Side-chain swaps in a nanobody against a Paenibacillus Cof hydrolase

The target is a Paenibacillus Cof hydrolase, from subfamily IIB of the haloacid dehalogenase superfamily.

Target sequence: MKYKLIALDVDGTLLNDDHSLSPENKKTVAEVTRQGARVVLCTGRNPKNAIPIMQEMGLTGYVLADNGAVTVRVEDQEVIHQYPMDGRGLDPYIEYCRHRDIHFDVNTAFELYVDNVAHLTKEAHFMYEHLQLVPASLPAWGEFREPIVKFTVFSSAEMMDEAEREWSTWIQSFNIQRSGEFFIDLMHPEASKGNALKQLAKQLGIRQQDVLSIGNYYNDISMLSFAGLGIAMDNSPVEVKAAADAITGTNNENGVSEALIKYCLS

Starting nanobody, numbered sequentially along the chain: QWQLVESGGGLVQAGGSLRLSCTASGFSISYLALGWYRQTAGNEREWVAFINPGLKTIYADSVKGRFTISRDNAKNTVYLQMNSLKPEDTAVYYCAAIDYYRGGPTHWGQGTPVTVSS

The two are predicted to dock like this:
């Protein structure tokens, strides 16, 4: 097997739009694994929402979760690598949110903290229930026992536009990403899918040229550019396709299976 | 081509009813949350109702008890049944496909106007 490490994005790549894993993608992932490739997920999902997908594929190994902010081993849920944030550096952002009633959460590898669980908005409650996430109330910074990997805010597009403009004028201690119309994420400045994949490849003794990656969106560009072969889904924006070495079919047409057959199994 | 198309808007008297439809093409709605939003002149869009794949629903306080969101995944369609309409419900109504793993609304419809006369 030429490619020894295969990194797959999840949403818009491995999964259909109904969030199901197609039999074709599952079969082909199993075959490249049988032939000696290590398949990993590289995803914006947190570890709790990403690990079940590895389990559905029948795979052990690694998940590069939270857009690369944390890497966990599936078998025992051990944190292998992470990009820790300074919680005190978050205080101005938290104060900004509290003053404006903007919902936020603080994430460790496996735990989610909100300002006060008793005061969740209906919108936040609906979101966490949909994502199957259970928040706890935020402790004082000195009481945290695990590194913080992500800070996320959730509100209207107008409020996120305003926060994005305001925060762009501040001293930049974090990687600040507008991760959606209703979301801004703050992570360690070096956290990215590409950097997480580079770190894992180094730990496994796998050369960059022996890495294949498949993705479909802007947060995938770093891993597509890092990999020896970066493959964009046909449902990708033009800029993402331009960053890739090759293009495969859409996520709804088994594009992952198509790519793995072409580059790994033929 | 990802596309959402709304229909069913129009003019209705206060106390009346309308049923809005939103049909997706180019993608399946089966795992996505779907939402209706509305916009009055000079204001931002405000959410009205959301429905998730498991059929759990949430409603804005202003419409709770009067509006019902539903979905038919086989027809790739979401509905908004609007009863006991009030003049303040006058707005352009937009359908959106919402994917929290992708950060929110991934696609918007063109909008369908609703006017509620007194």
């Amino acid at each position: 097997m030429k490619y020894k490490l295969i990194a797959l994005d999840v949403d818009g790549t491995l999964l259909n739009d109904d969030h199901s894993l197609s039999p074709e993608n599952k079969k082909t992932v199993a075959e490249v694994t049988r032939q000696g490739a290590r398949v990993v997920l590289c995803t914006g999902r947190n570890p709790k929402n990403a690990i079940p997908i590895m389990q559905e594929m029948g795979l052990t190994g690694y998940v590069l979760a939270d857009n690369g902010a944390v890497t966990v081993r599936v078998e025992d849920q051990e944190v292998i690598h992470q990009y820790p944030m300074d919680g005190r550096g978050l205080d101005p952002y938290i104060e900004y949110c509290r003053h404006r009633d903007i919902h936020f959460d603080v994430n460790t590898a496996f735990e989610l903290y909100v300002d006060n669980v008793a005061h969740l908005t209906k919108e936040a409650h609906f979101m966490y229930e949909h994502l199957q996430l259970v928040p706890a109330s935020l402790p004082a910074w000195g009481e945290f026992r695990e590194p913080i990997v992500k800070f996320t805010v959730f509100s209207s597009a107008e409020m996120m536009d305003e926060a994005e403009r305001e925060w762009s004028t501040w001293i930049q201690s974090f990687n600040i990403q507008r991760s959606g119309e209703f979301f801004i994420d703050l992570m360690h400045p070096e956290a990215s899918k590409g950097n997480a994949l580079k770190q894992l490849a180094k730990q496994l003794g796998i050369r960059q040229q022996d890495v294949l990656s498949i993705g479909n969106y802007y947060n995938d560009i770093s891993m597509l550019s890092f990999a020896g072969l970066g493959i964009a889904m046909d449902n990708s924006p033009v800029e993402v396709k331009a960053a890739a070495d090759a293009i495969t079919g859409t996520n709804n047409e088994n594009g992952v299976s198509e790519a793995l057959i072409k580059y790994c199994l033929s | 081509q990802w596309q959402l198309v709304e229909s069913g808007g129009g003019l209705v008297q206060a106390g009346g009813s309308l049923r809005l439809s939103c049909t997706a093409s180019g993608f399946s709605i089966s795992y996505l949350a779907l939402g209706w939003y509305r916009q009055t002149a000079g204001n931002e869009r405000e959410w009205v109702a959301f429905i998730n794949p498991g059929l759990k629903t949430i409603y804005a306080d202003s419409v709770k008890g009067r509006f019902t969101i539903s979905r038919d995944n086989a027809k790739n369609t979401v509905y908004l049944q609007m009863n006991s309409l009030k003049p303040e419900d006058t707005a352009v109504y937009y359908c959106a496909a919402i994917d929290y793993y992708r950060g929110g609304p991934t696609h918007w419809g063109q909008g369908t106007p609703v006017t509620v006369s007194s």

All structures and binding outcomes here are computed predictions about the interface, and none has been tested by experiment.

1. What does F27M, a swap from an aromatic ring to a flexible chain in CDR1, do to the starting design? Result: The variant is predicted to bind much more weakly. The binder's Phe27 has no lasting contact with the target, yet with methionine the nanobody cannot be placed reliably. The contacts do not explain this, though the ring may support the loop's shape.

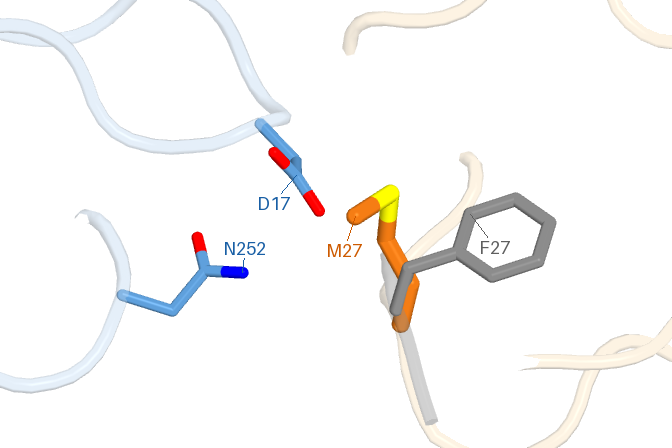
F27M is overlaid on the earlier pose near target Asp17 and Asn252, with the old side chain gray, the new one orange and target residues blue. These views use one predicted model apiece and draw its polar contacts as dashes; the discussion ignores those that don't recur across predictions.

2. What happens when G103S adds a small polar side chain to CDR3? Result: This variant is also predicted to bind much more weakly. The binder's Gly103 forms a backbone-to-backbone hydrogen bond with target Glu181, whereas the serine version finds no dependable binding position. Serine may disturb the local backbone without adding a compensating contact.

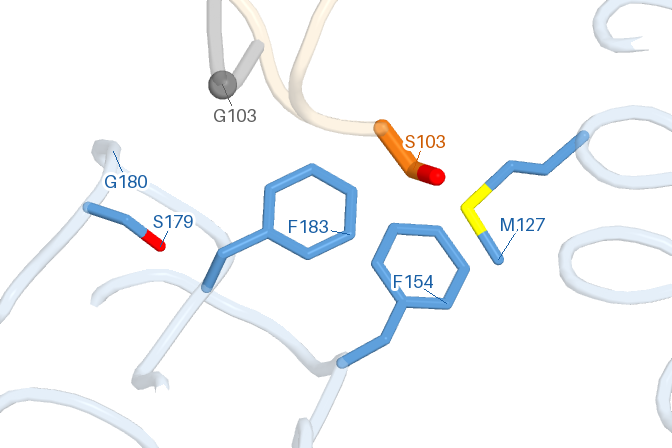
G103S is overlaid on the earlier pose beside target Ser179, Gly180 and Phe183.

3. How does CDR2 respond to N52Y? Result: The nanobody is predicted to bind far more weakly, so the start remains the working design. The binder's Asn52 rests against target Phe126, and with tyrosine no convincing complex emerges. A large ring probably fits poorly where the compact amide sits.

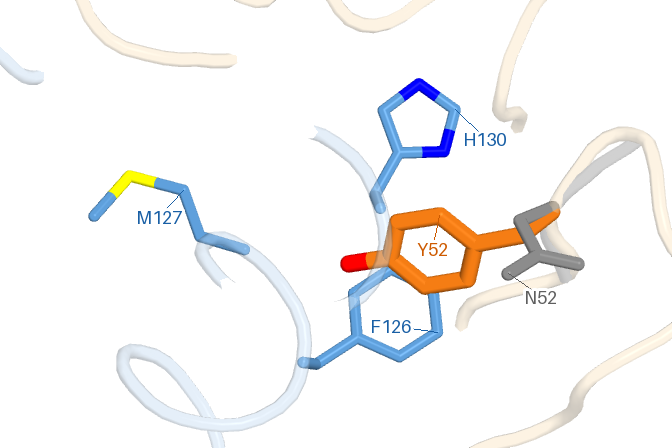
N52Y is overlaid on the earlier pose with target Phe126, Met127 and His130.

4. What comes of Y31N, which trades a CDR1 ring for a small amide? Result: The variant is predicted to bind more tightly and becomes the working design. Both side chains only graze target Asp18, His19 and His130. Elsewhere, binder Ala33 gains contact with target Phe126, while binder Tyr100 leaves target Phe154 and binder Gly103 and Pro105 lose their hold on target Glu181. These changes offer no clear reason for the gain.

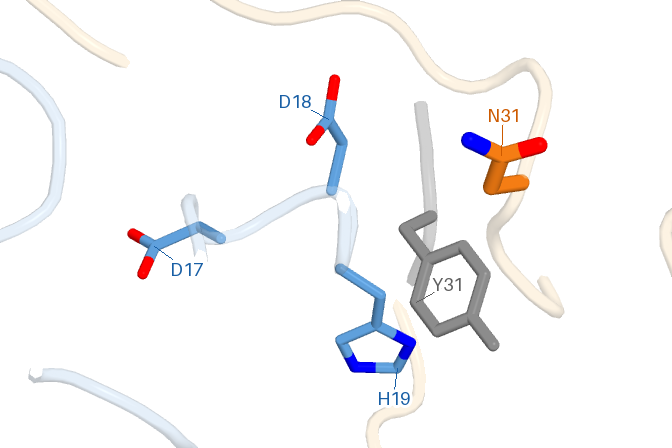
Y31N is shown with target Asp17, Asp18 and His19.

5. How does leucine compare with tyrosine in the CDR3 swap Y100L? Result: The leucine version is predicted to bind much more weakly. The binder's Tyr100 nestles among target Phe126, Met127, His130 and Leu131, and after the swap the binding position is uncertain. Leucine is hydrophobic too, so this largely nonpolar patch seems to need the breadth of an aromatic ring.

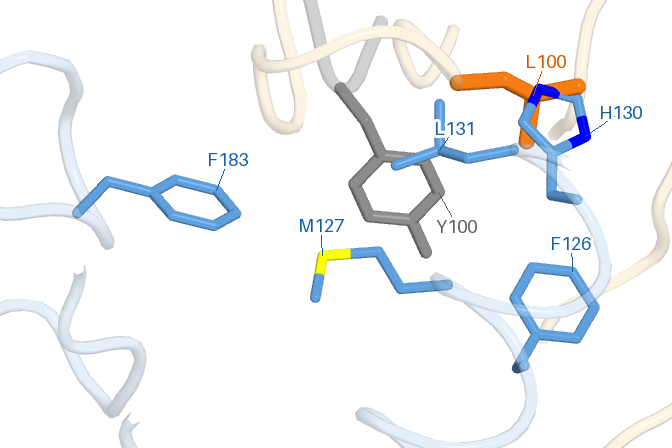
Y100L is overlaid on the earlier pose among target Phe126, Met127, His130 and Leu131.

6. What does a long polar side chain do in CDR3, with G103Q? Result: The design is predicted to bind more tightly, and the swap is carried forward. Where glycine only brushes the surface, the binder's Gln103 hydrogen-bonds to target Ser179 and Asp185 and lies against Phe183. In the framework, Tyr37 meets target Phe182 and Glu44 bonds to the backbone of target Glu158. Glutamine may reach partners that serine cannot, although round 2 uses a different background.

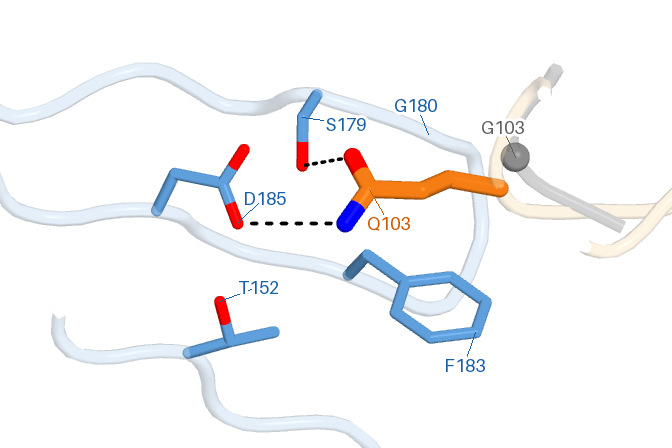
G103Q is shown with target Ser179, Phe183 and Asp185.

7. What if K56S shortens a CDR2 side chain while Q103G restores the CDR3 glycine? Result: This combination is predicted to bind more tightly and becomes the working design. Binder position 56 exchanges a salt bridge with target Glu129 for a hydrogen bond, and position 103 trades the glutamine contacts for a backbone bond to target Glu181. The nanobody shifts: its Trp2 reaches target Asp18 and Asn252, its Tyr37 leaves target Phe182 to bond with Glu181, and its Asn31 lets go of target Asp18. Only K56S separates this design from that of round 4, which suggests that serine helps, though the effect of Q103G alongside it is unknown.

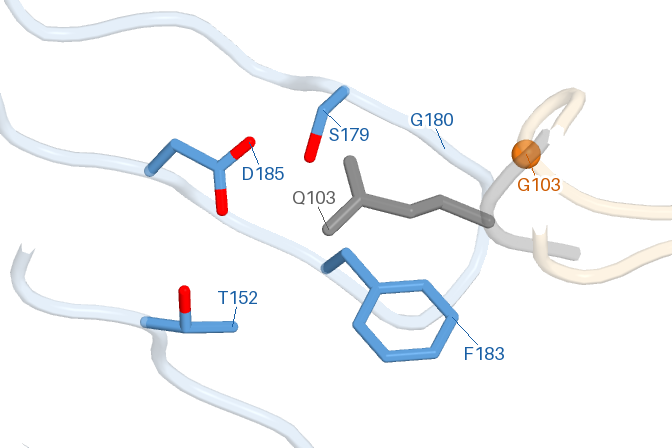
Q103G is shown with target Ser179, Gly180, Phe183 and Asp185.

8. What is the effect of Y101E, which puts a negative charge in CDR3? Result: The variant is predicted to bind more weakly. The binder's Tyr101 touches target Asp11, His19, Arg45 and Leu131, and hydrogen-bonds to Asn49 and the Leu131 backbone. Glutamate keeps only the packing against Arg45 and Leu131, and it brings its charge close to Asp11, where repulsion is likely.

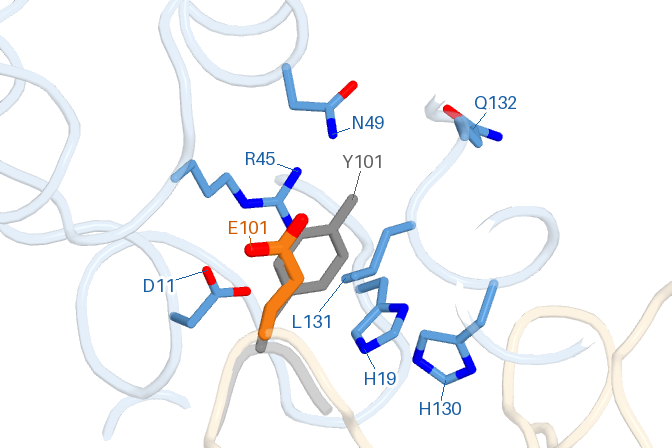
Y101E is shown among target Asp11, His19, Arg45, Asn49 and Leu131.

9. What follows when Y100F removes a hydroxyl from CDR3? Result: The nanobody is predicted to bind about as tightly as before, and the working design keeps tyrosine. The binder's Phe100 retains target Met127, His130, Phe182 and Phe183, along with its own backbone's bond to His130, but loses Phe126, Leu131 and Phe154. Read beside the leucine swap, this suggests that the ring matters more than the hydroxyl.

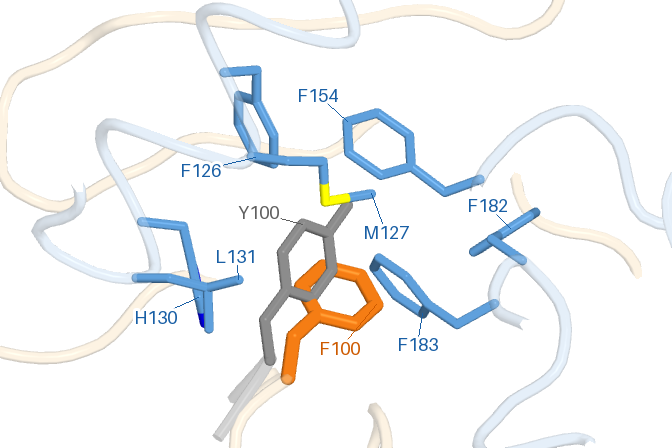
Y100F is shown among target Phe126, Met127, His130, Phe182 and Phe183.

10. How do A33P in CDR1 and N52L in CDR2 fare together? Result: With both, the nanobody is predicted to bind much more weakly. The binder's Pro33 presses on target His130, which alanine only skims. Its Leu52 lies against target Phe126, Glu129 and His130, but lacks asparagine's hydrogen bonds to Glu129, His130 and the Phe126 backbone. Losing them is a plausible cause, although this round cannot separate the two swaps.

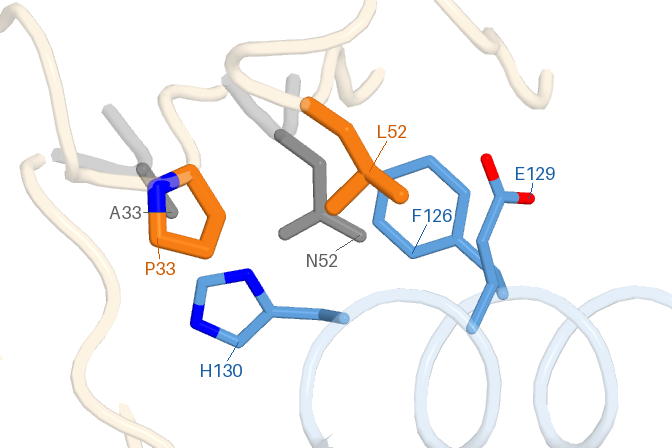
A33P and N52L are shown with target Phe126, Glu129 and His130.

11. What about the single CDR2 swap N52I? Result: It is predicted to make the nanobody bind far more weakly. The binder's Ile52 touches target Phe126 and Glu129, but asparagine's hydrogen bonds and its contact with His130 are gone. The nanobody also moves, shedding framework contacts with target Asp18, Glu181 and Phe182. Taken with the other swaps here, this points to a need for a compact polar side chain.

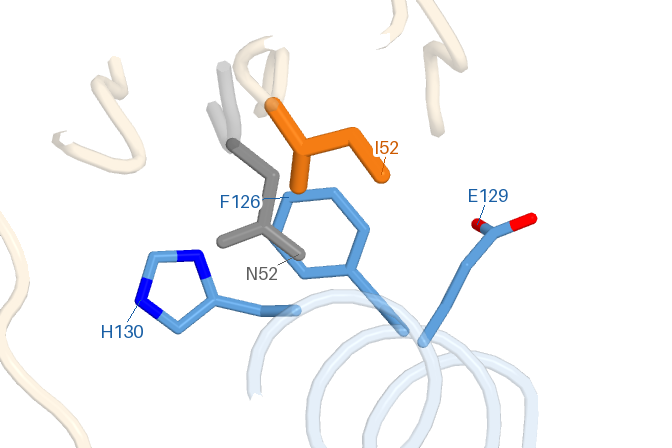
N52I is shown beside target Phe126, Glu129 and His130.

12. What does a larger ring do in CDR2, with F50W? Result: The variant is predicted to bind much more weakly. The binder's Phe50 spans target Phe126 and Phe182, whereas tryptophan meets only Phe126. Binder Tyr37, Trp47 and Lys64 also lose interactions with target Glu181, Phe182 and Glu123, respectively. Some contacts form elsewhere, but the extra bulk may unseat this face of the nanobody.

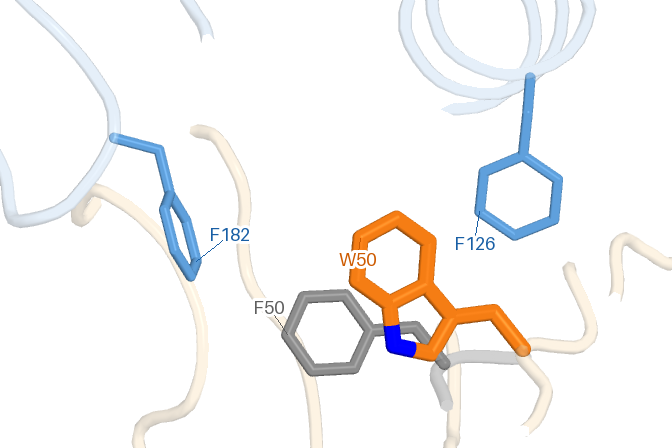
F50W is shown with target Phe126 and Phe182.

13. How does a flexible, uncharged side chain perform in the CDR3 swap Y101M? Result: Predicted binding is about the same, and the working design is unchanged. The binder's Met101 packs against target Arg45 and Leu131, without tyrosine's hydrogen bonds or its contacts with Asp11 and His19. Glutamate keeps the same packing yet fares worse, so its charge is a likelier problem than the missing ring.

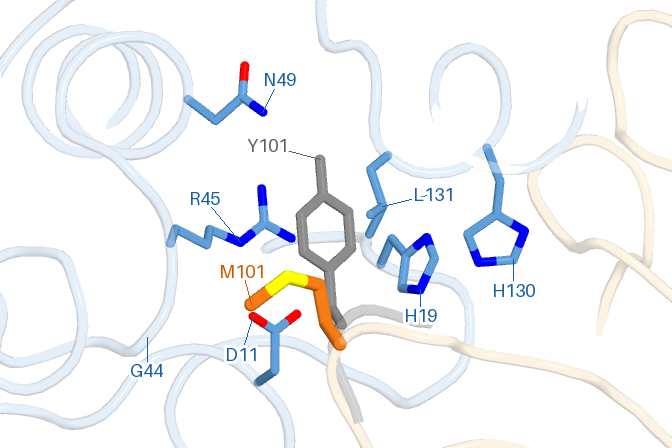
Y101M is shown among target Asp11, His19, Arg45, Asn49 and Leu131.

14. What happens when F50L and S56G both trim CDR2? Result: The design is predicted to bind more weakly. The binder's Leu50 keeps target Phe126 but loses Phe182, and its Gly56 lacks serine's hydrogen bond to target Glu129. The framework interactions lost in round 12 disappear again, while a few others form. Either swap, or both, could account for the decline.

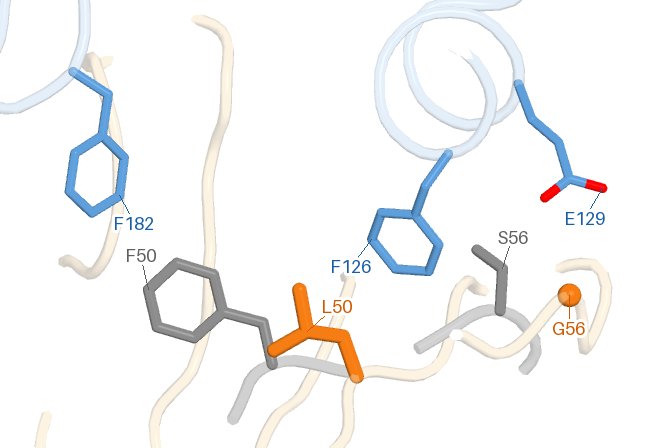
F50L and S56G are shown with target Phe126, Glu129 and Phe182.

15. What comes of pairing Y100F with the CDR3 charge reversal R102D? Result: This variant is predicted to bind far more weakly. The binder's Phe100 keeps much of tyrosine's packing. Its Arg102, however, lies against target Asp11 and forms a salt bridge with Asp17, whereas aspartate finds no stable partner. Since Y100F alone changes little, R102D is the probable cause, placing an acid near two acidic target residues.

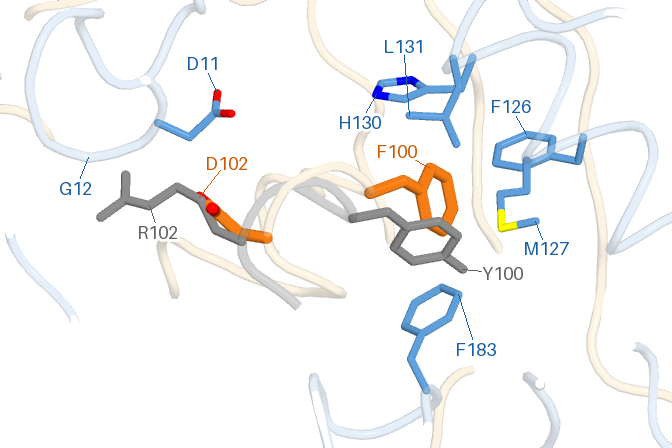
Y100F and R102D are shown with target Asp11, Phe126, His130 and Phe183.

The best design overall is the working design from round 7. It differs from the start by Y31N and K56S and is predicted to bind much more tightly, with a confidently modelled interface.

Final sequence: QWQLVESGGGLVQAGGSLRLSCTASGFSISNLALGWYRQTAGNEREWVAFINPGLSTIYADSVKGRFTISRDNAKNTVYLQMNSLKPEDTAVYYCAAIDYYRGGPTHWGQGTPVTVSS

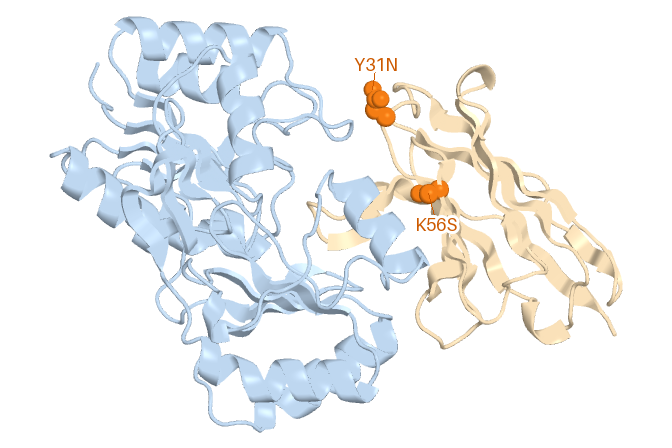
The whole final complex shows the target in pale blue and the binder in pale orange, with the Y31N and K56S side chains as orange spheres.

What does this target want from a binder? In CDR3, the predictions favor an aromatic ring at position 100, facing the target patch around Met127, His130 and Phe183. They also favor tyrosine or methionine at 101, against target Arg45 and Leu131, and arginine at 102, beside target Asp17. Position 103 can use either glycine's backbone or glutamine's reach.

In CDR2, they favor phenylalanine at 50 to span target Phe126 and Phe182, asparagine at 52 to hydrogen-bond with the helix carrying target Glu129 and His130, and serine at 56 next to Glu129. In CDR1, phenylalanine at 27 and asparagine at 31 are preferred, for reasons the contacts leave unclear.

The predictions argue against acidic residues at binder positions 101 and 102, bulky or nonpolar replacements at 52, tryptophan at 50, leucine at 100, methionine at 27 and serine at 103.